# Recognizing a charged surface on an ArsR-type protein

A surface rich in lysine, arginine and glutamate poses a chemical problem: its side chains are well solvated, and a binder must compensate for the water it displaces. Here an antibody Fv meets such a surface on a bacterial HTH ArsR-type domain-containing protein. All structures and binding effects described here are inferred by computation, not observed in experiments.

Target sequence: MGNVCQVAIVHKEKVASVKNNLKDKDLSTLLILGKCFSDSSRIKIFYTLETYKEMCVCDLAAILNASIATTSHHLRFLKKNEIAKSRQDGKVVYYSLANEEILSAVQDFLKLSENISMKI

Starting Fv: VH: QVQLVQSGAEVKKPGSSVKVSCKASGYTFINYFIHWVRQAPGQGLEWMGEINPRRGVADYNQRFKGRVTITADESTSTAYMELSSLRSEDTAVYYCARELKRLNSGLAIWGQGTLVTVSS VL: DIVMTQTPLSLSVTPGQPASISCRSSQSLLDSYGKNYLHWYLQKPGQSPQLLIYEASNRASGVPDRFSGSGSGTDFTLKISRVEAEDVGVYYCMQSLGSSATFGQGTKLEIK

Here is the predicted structure of the unmutated complex.
């Protein structure tokens, strides 16, 4: 036996409206942005680049306790998706957050985690 | 009407310290870096350092070799610059300034300047 | 450290004539998106500096269109198409690459 859940009353106009609006959304871009924020190494990179305006690949690798190759992979992924940018200083490559919108998103994301923790 | 209002002129003896304040208004204080720039009489502009007021982390011009401390107080929307072990060549007008955008975009908002005179 | 070198250090201009100020950096100020971290300021007598041009070529709000910036990488130019009396003061370039900044030595502009 158990609890009977009424199968929902379907609001046809609301459902159709949302489905129509979603048809035009570029979900692949949204999923890539989500992936940028859902990795522990990239979160450490975001914290570092929000704290300091830029950081070289070697120092980021030390912060991540990871190889240069692994760290560079994360940074190139962020750069390819316009989340980060780079500059060259001789043999040293520095990375920073791409723009104000990305900086705002990183700050809000980090703040959200603090607010959730405080509820406990 | 974004404003930076600095503390008043000071006269100091060699070997002492000075702490100049920079009160911000008209914007969200922790969203923008604050820079400190000085100008000795008849001389050019010299960058002293900057602070991320959200994280309380500063970066300094190495010329000052640890004599400068830059801090920020979110609760009062005020940045501070403290210069220690004052010498006569530290006589200058000291400016605080805020970036135009949130990332390395030029210094659009300047305080009125604070004259610090170091004399024996 | 990035060294910023301005030329000339001083110039006298007849009102209505053009003026040109050069700024050279010891290394490229260009990022991977093509942005140049080079800015120009005017300090009028007795005043705080004011931003004229940001990111090499963008005029700040309220700056007359007789001011223009150009250049990329290591070589930058500020031009004033017709100098006016209110343009007197000292002009500075500044690099803002990374977590540091450096000013040029300044160029004093006077009216003949």
């Amino acid at each position: 036996m158990g609890n009977v859940c009424q199968v929902a009353i379907v609001h046809k106009e609301k459902v159709a409206s949302v489905k129509n609006n979603l048809k035009d959304k570029d979900l692949s871009t949204l999923l890539i942005l989500g992936k940028c924020f859902s990795d522990s190494s990239r979160i450490k990179i975001f914290y570092t680049l929000e704290t300091y305006k830029e950081m070289c690949v070697c120092d980021l690798a030390a912060i991540l306790n990871a190889s240069i190759a692994t760290t560079s992979h994360h940074l190139r992924f962020l750069k390819k998706n316009e989340i980060a940018k780079s500059r060259q200083d001789g043999k040293v490559v520095y990375y920073s957050l791409a723009n104000e919108e990305i900086l705002s998103a990183v700050q809000d994301f980090l703040k959200l985690s603090e607010n959730i923790s405080m509820k406990i | 009407q974004v404003q930076l209002v600095q503390s008043g002129a000071e006269v100091k003896k060699p070997g002492s310290s000075v702490k100049v304040s920079c009160k911000a208004s008209g914007y969200t204080f922790i969203n923008y870096f604050i820079h400190w720039v000085r100008q000795a009489p008849g001389q050019g502009l010299e960058w002293m350092g900057e602070i991320n007021p959200r994280r309380g982390v500063a970066d300094y011009n190495q010329r000052f070799k640890g004599r400068v401390t830059i801090t920020a107080d979110e609760s009062t929307s005020t940045a501070y610059m403290e210069l220690s072990s004052l010498r006569s060549e530290d006589t200058a007008v000291y400016y605080c300034a805020r970036e135009l955008k949130r990332l390395n975009s030029g210094l659009a908002i300047w305080g009125q300047g604070t004259l610090v005179t170091v004399s024996s | 450290d990035i060294v910023m070198t301005q030329t000339p250090l001083s110039l006298s201009v007849t009102p209505g004539q053009p003026a040109s100020i050069s700024c050279r950096s010891s290394q490229s100020l260009l990022d991977s998106y093509g942005k140049n971290y080079l800015h120009w300021y005017l300090q009028k007598p007795g005043q705080s500096p004011q931003l004229l041009i940001y990111e090499a070529s963008n005029r700040a709000s309220g700056v007359p269109d007789r001011f223009s910036g150009s250049g990329s990488g290591t070589d930058f130019t500020l031009k004033i198409s017709r100098v006016e009396a209110e343009d007197v003061g000292v002009y500075y370039c500044m690099q803002s690459l990374g977590s540091s900044a450096t000013f040029g030595q300044g160029t004093k502009l006077e009216i003949k």

Numbering is sequential along each chain and follows no antibody scheme. Binder residues are labelled heavy or light, and all others belong to the target. Each mutant is made from and compared with the template, the best design so far.

## 1. Light position 27

Substituting Q to D at light position 27, in CDR-L1, is predicted to be harmful. The glutamine only grazes target R87 and D89, yet the mutant cannot be placed reliably on the target. Repulsion from D89 is one possible cause. The template stands.

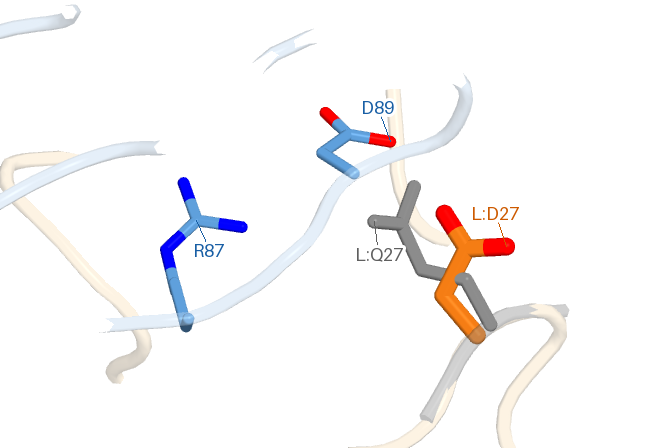
Q to D at light position 27 beside target R87 and D89, with the old side chain gray, the new one orange and target residues blue. Here and below, any dashes link polar atoms that lie close in one sampled model; the text counts only contacts that most of the models share.

## 2. Heavy positions 54 and 104

R to L at heavy position 54 and N to E at heavy position 104 together give a large predicted loss. In the template, the CDR-H2 arginine forms a salt bridge with target E50 and a hydrogen bond with Q107, while the CDR-H3 asparagine hydrogen-bonds to K53. Leucine can make neither of the arginine's polar bonds, but the two substitutions cannot be judged separately. The mutant yields no dependable complex and is dropped.

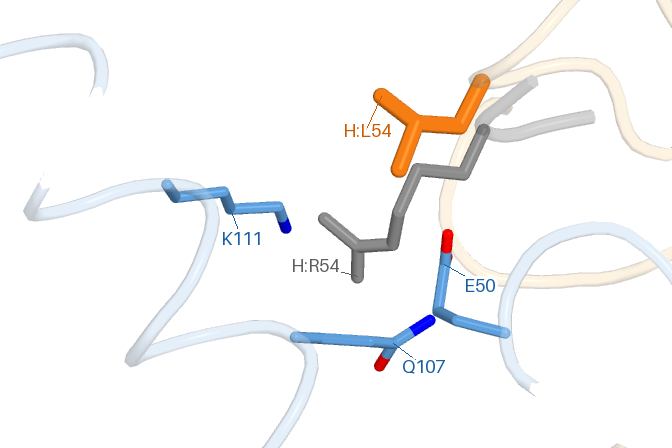
R to L at heavy position 54, with target E50, Q107 and K111.

## 3. Light position 99

For S to P at light position 99, the predicted effect is strongly negative, and serine stays. Its faint contacts with target K53 and E54 hardly explain why the binding mode becomes uncertain. Proline restricts the backbone and removes an amide hydrogen, so it may distort CDR-L3.

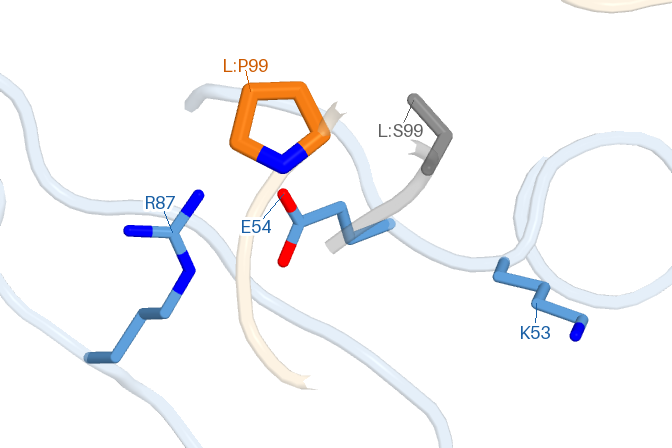
S to P at light position 99, with target K53, E54 and R87.

## 4. Light positions 33 and 97

Y to T at light position 33 and L to I at light position 97 give a predicted gain, and this mutant becomes the template. The CDR-L1 tyrosine lies against target E82, K85 and A98 and hydrogen-bonds to the A84 backbone, whereas threonine keeps only the K85 contact. In CDR-L3, isoleucine rests against R87 as leucine does.

The gain thus comes with fewer contacts. Both new residues are β-branched and might steady their loops, but neither can be credited alone.

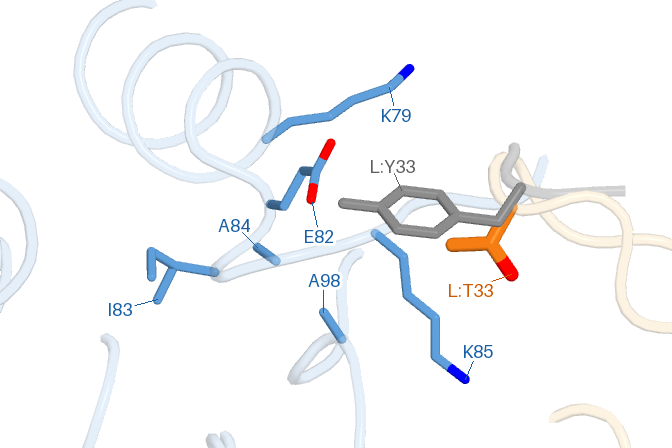
Y to T at light position 33, with target E82, A84, K85 and A98.

## 5. Light positions 33 and 99

Combining T to Y at light position 33 with S to G at light position 99 is predicted to be harmful, so neither is kept. Tyrosine recovers its contacts with target E82, A84, K85 and A98, and glycine, like serine, just brushes E54. The cost may lie in accommodating the ring or in a more flexible CDR-L3.

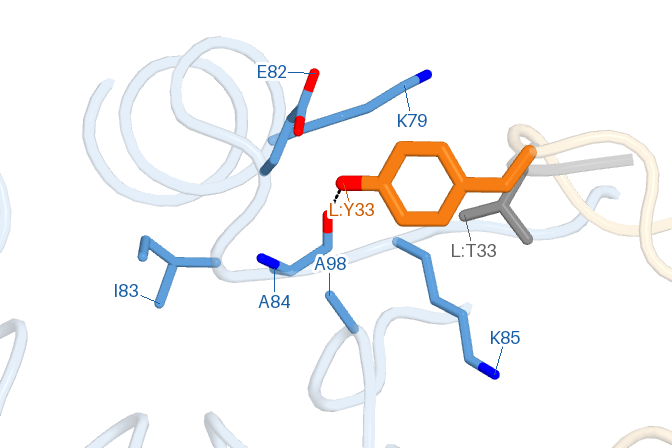
T to Y at light position 33, with target E82, A84, K85 and A98.

## 6. Heavy positions 99 and 102

E to D at heavy position 99 with R to F at heavy position 102 brings a large predicted loss. In CDR-H3, the glutamate forms a salt bridge with target K53. The arginine hydrogen-bonds to S104 and Q107 and, through its backbone, to E100. Aspartate may fall short of the lysine, and a phenyl ring cannot replace arginine's hydrogen-bond donors, although no trustworthy mutant structure supports either explanation. The template is unchanged.

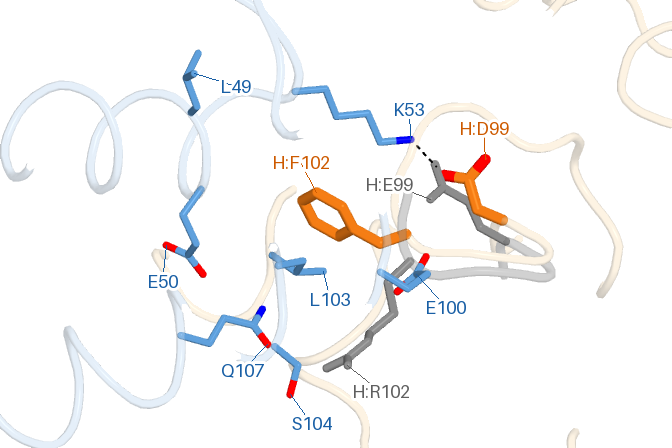
R to F at heavy position 102 and E to D at heavy position 99, with target K53, E100, S104 and Q107.

## 7. Heavy position 52

N to F at heavy position 52, in CDR-H2, has a negative predicted effect. Asparagine hydrogen-bonds to the backbone of target E50 and T51. Phenylalanine merely leans on target E50, and heavy R102 also loses its bond to Q107. Nonpolar contact seems a poor replacement for satisfying backbone polar groups, and asparagine remains.

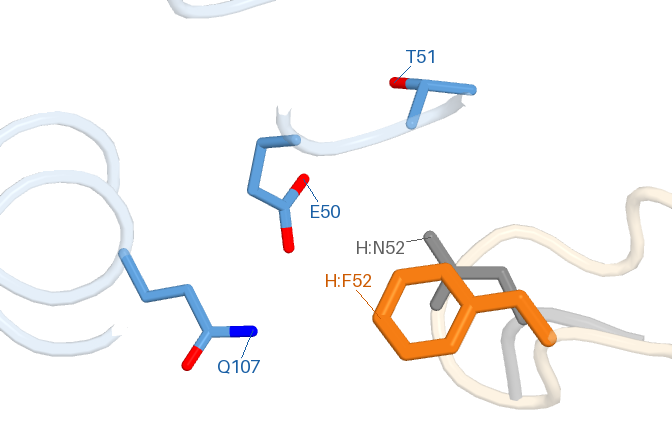
N to F at heavy position 52, with target E50, T51 and Q107.

## 8. Heavy position 31 and light position 33

N to L at heavy position 31 plus T to Q at light position 33 is predicted to be harmless, with no advantage that would displace the template. The CDR-H1 asparagine has no steady partner, and leucine only skims target Q107. Glutamine preserves threonine's contact with K85. Both positions appear to allow some variation.

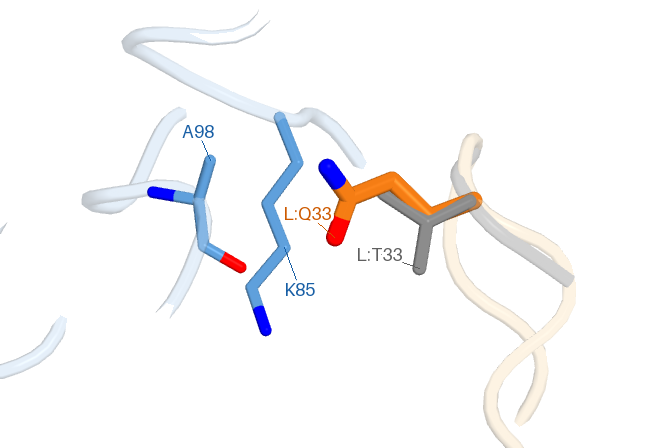
T to Q at light position 33, with target K85 and A98.

## 9. Heavy positions 54 and 55

Changing R to Y at both heavy positions 54 and 55 produces a predicted loss. Each arginine forms a salt bridge with target E50. Heavy Y54 still touches Q107 but makes no hydrogen bond to it, while heavy Y55 hydrogen-bonds to target E50, stays against T51 and leaves Y47. A neutral hydroxyl probably serves this carboxylate less well than the two cations, which are retained.

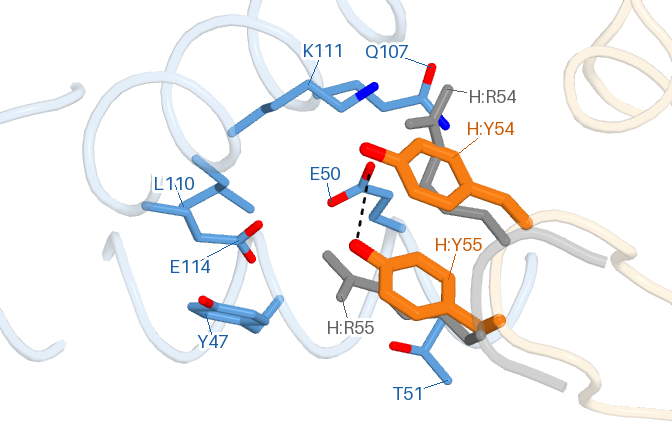
R to Y at heavy positions 54 and 55, with target Y47, E50, T51 and Q107.

## 10. Light position 31

D to E at light position 31, in CDR-L1, is predicted to be harmful and is not adopted. Aspartate forms a salt bridge with target K85, whereas glutamate only lies alongside it. A new salt bridge between heavy R55 and target E114 does not compensate. Since the charge is the same, the extra methylene probably misplaces the carboxylate.

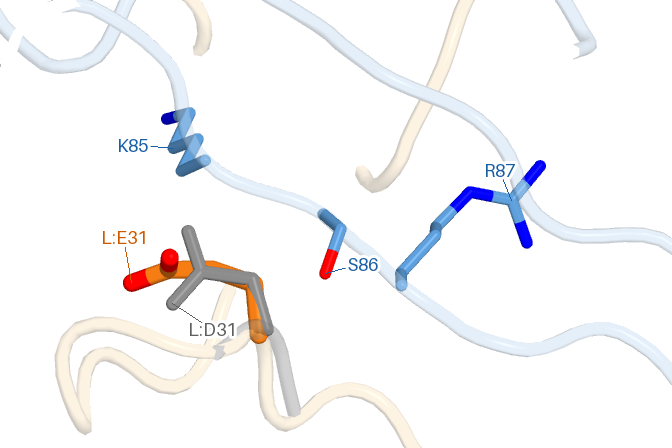
D to E at light position 31, with target K85, S86 and R87.

## 11. Heavy position 101

With K to R at heavy position 101, the predicted effect is neutral, and the template keeps lysine. This CDR-H3 residue rests against target E100, which arginine touches more lightly. Neither forms a salt bridge there, which may be why the choice of cation matters little.

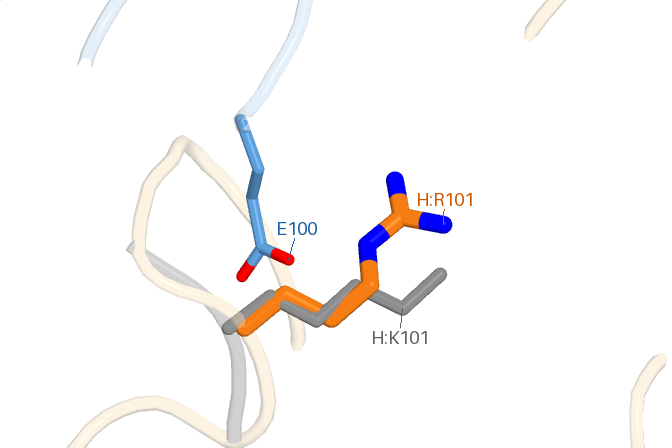
K to R at heavy position 101, with target E100.

## 12. Heavy position 50

E to Q at heavy position 50, in CDR-H2, is predicted to be helpful and enters the template. The salt bridge with target K53 becomes a hydrogen bond, and the side chains remain in contact. Heavy E99 already offers that lysine a countercharge, so a second carboxylate may cost more to desolvate than it returns. An amide of similar shape would fill the space at lower cost.

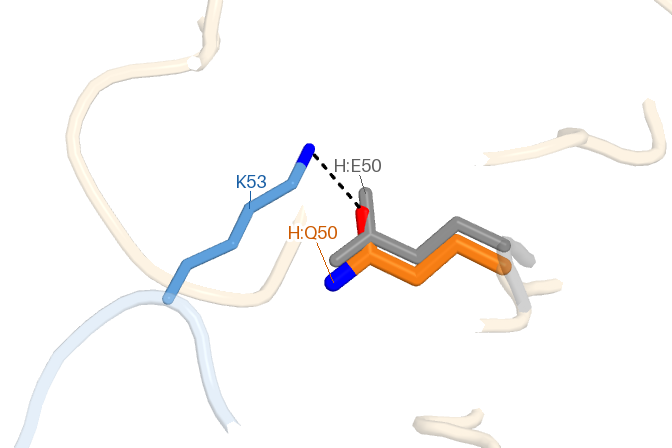
E to Q at heavy position 50, with target K53.

## 13. Light position 37

Y to P at light position 37, in CDR-L1, leads to a predicted loss. The hydrogen bond to target K85 disappears, and proline finds no lasting contact. Light K35 also ceases to sit near the like-charged K85, but any relief seems outweighed by the missing bond or an altered backbone. Tyrosine stays.

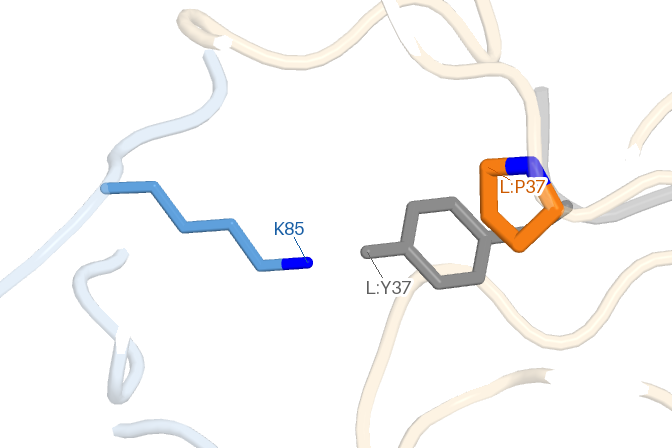
Y to P at light position 37, with target K85.

## 14. Light position 99

S to E at light position 99 is predicted to be very harmful and is discarded. Where serine scarcely reaches target E54, glutamate hydrogen-bonds to Y94, and the backbone of light I97 gains a bond to R87. However, heavy Q50 loses both its hydrogen bond and its packing with K53. The new bonds seem to come with a shift of the binder that disrupts a more valuable interaction.

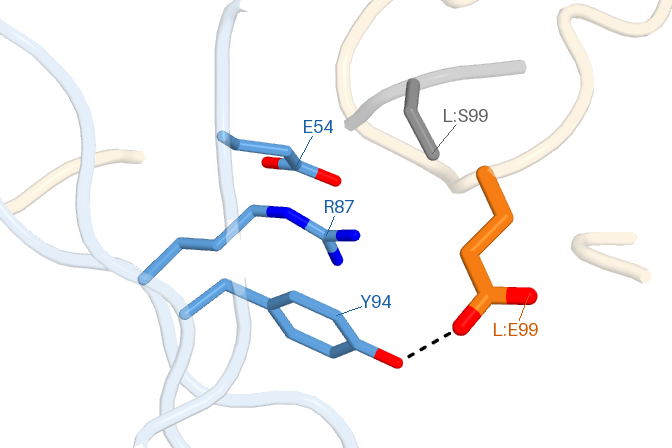
S to E at light position 99, with the old binder superimposed on the new pose beside target E54, R87 and Y94.

## 15. Heavy position 33

For F to W at heavy position 33, in CDR-H1, the predicted effect is positive, making this the new template. Phenylalanine lies against target K53, and tryptophan keeps that contact while also reaching Y52. The broader indole plausibly covers more of the nonpolar surface formed by the tyrosine and the lysine's methylene chain.

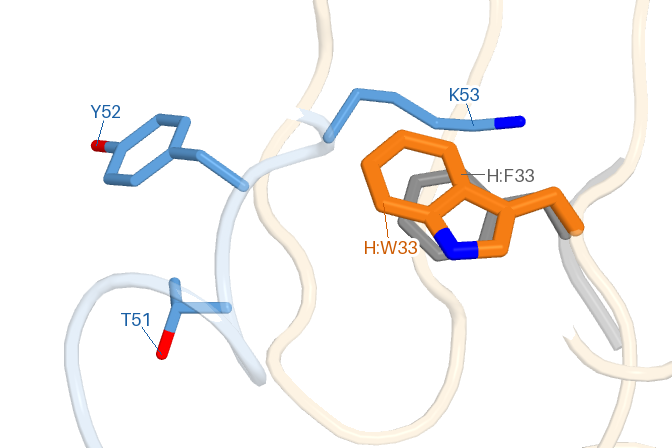
F to W at heavy position 33, with target T51, Y52 and K53.

## 16. Heavy position 33 and light position 37

W to Q at heavy position 33 and Y to D at light position 37 cause a large predicted loss, leaving the template as it is. Neither new residue holds a target contact, so the ring against Y52 and K53 and the hydroxyl bond to K85 are both gone.

Although light D31 gains packing with K85, heavy E99 loses its salt bridge to K53, and target E100 loses its contact with heavy K101 and its bond to the heavy R102 backbone. One or both aromatics may therefore help seat CDR-H3.

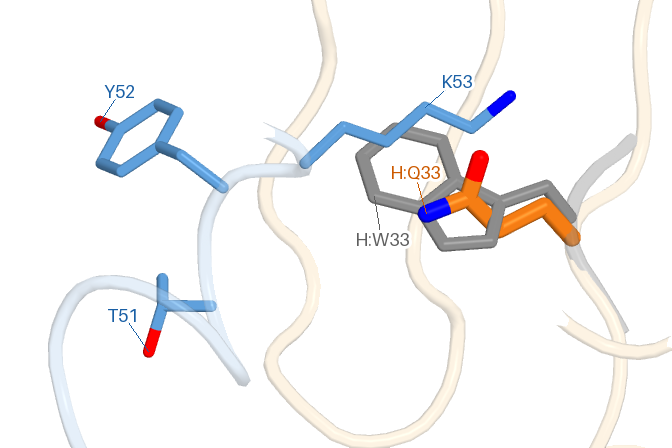
W to Q at heavy position 33, with target T51, Y52 and K53.

## 17. Heavy positions 50 and 101

Q to Y at heavy position 50 with K to A at heavy position 101 has a strongly negative predicted effect, and neither is carried forward. Tyrosine still meets target K53, alanine still meets E100, and the light S99 backbone gains a hydrogen bond to E54, so the contacts do not explain the result. Crowding near K53 and the removal of positive charge near E100 are both possible causes.

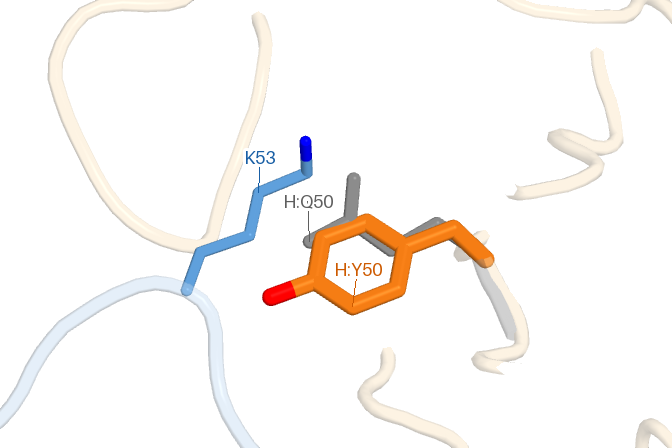
Q to Y at heavy position 50, with target K53.

## The resulting design

The best design is mutant 15, which carries heavy W33 and Q50 with light T33 and I97. It shows a large predicted gain over the starting Fv, and its interface is modelled with confidence.

Final Fv: VH: QVQLVQSGAEVKKPGSSVKVSCKASGYTFINYWIHWVRQAPGQGLEWMGQINPRRGVADYNQRFKGRVTITADESTSTAYMELSSLRSEDTAVYYCARELKRLNSGLAIWGQGTLVTVSS VL: DIVMTQTPLSLSVTPGQPASISCRSSQSLLDSTGKNYLHWYLQKPGQSPQLLIYEASNRASGVPDRFSGSGSGTDFTLKISRVEAEDVGVYYCMQSIGSSATFGQGTKLEIK

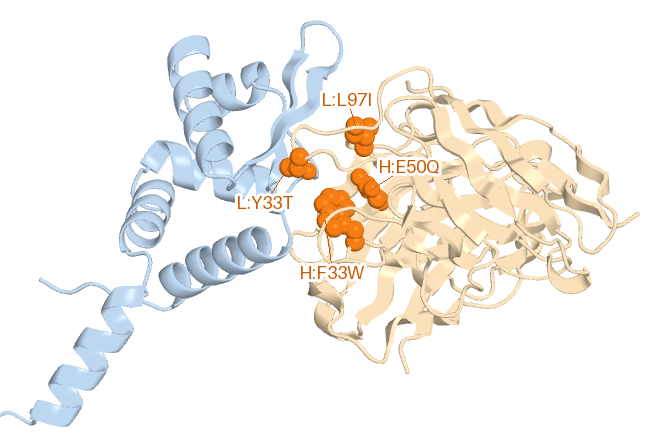
The final complex, with the target pale blue, the binder pale orange and side chains that differ from the start as orange spheres.

## What this target wants

Around target K53, the predictions favor a broad aromatic at heavy position 33, a neutral amide at heavy position 50, and heavy E99 as the countercharge. The amide's hydrogen bond is absent from the final model, so its value may lie in fitting without adding charge. Around target E50, they favor heavy R54 and R55 for the carboxylate and the small, polar heavy N52 for the backbone. Heavy K101 and R102 place long cationic side chains near target E100, although their removal is tested only in double mutants.

At target K85, the predictions favor a short acid at light position 31 and tyrosine at light position 37. Light position 33 appears to accept threonine or glutamine, alongside light I97 against target R87.

They disfavor proline at light positions 37 and 99, acids at light positions 27 and 99, and aromatic replacements for the polar contacts of CDR-H2. On this surface an added contact is no assurance of a predicted gain, especially when it comes at the expense of an existing polar partnership.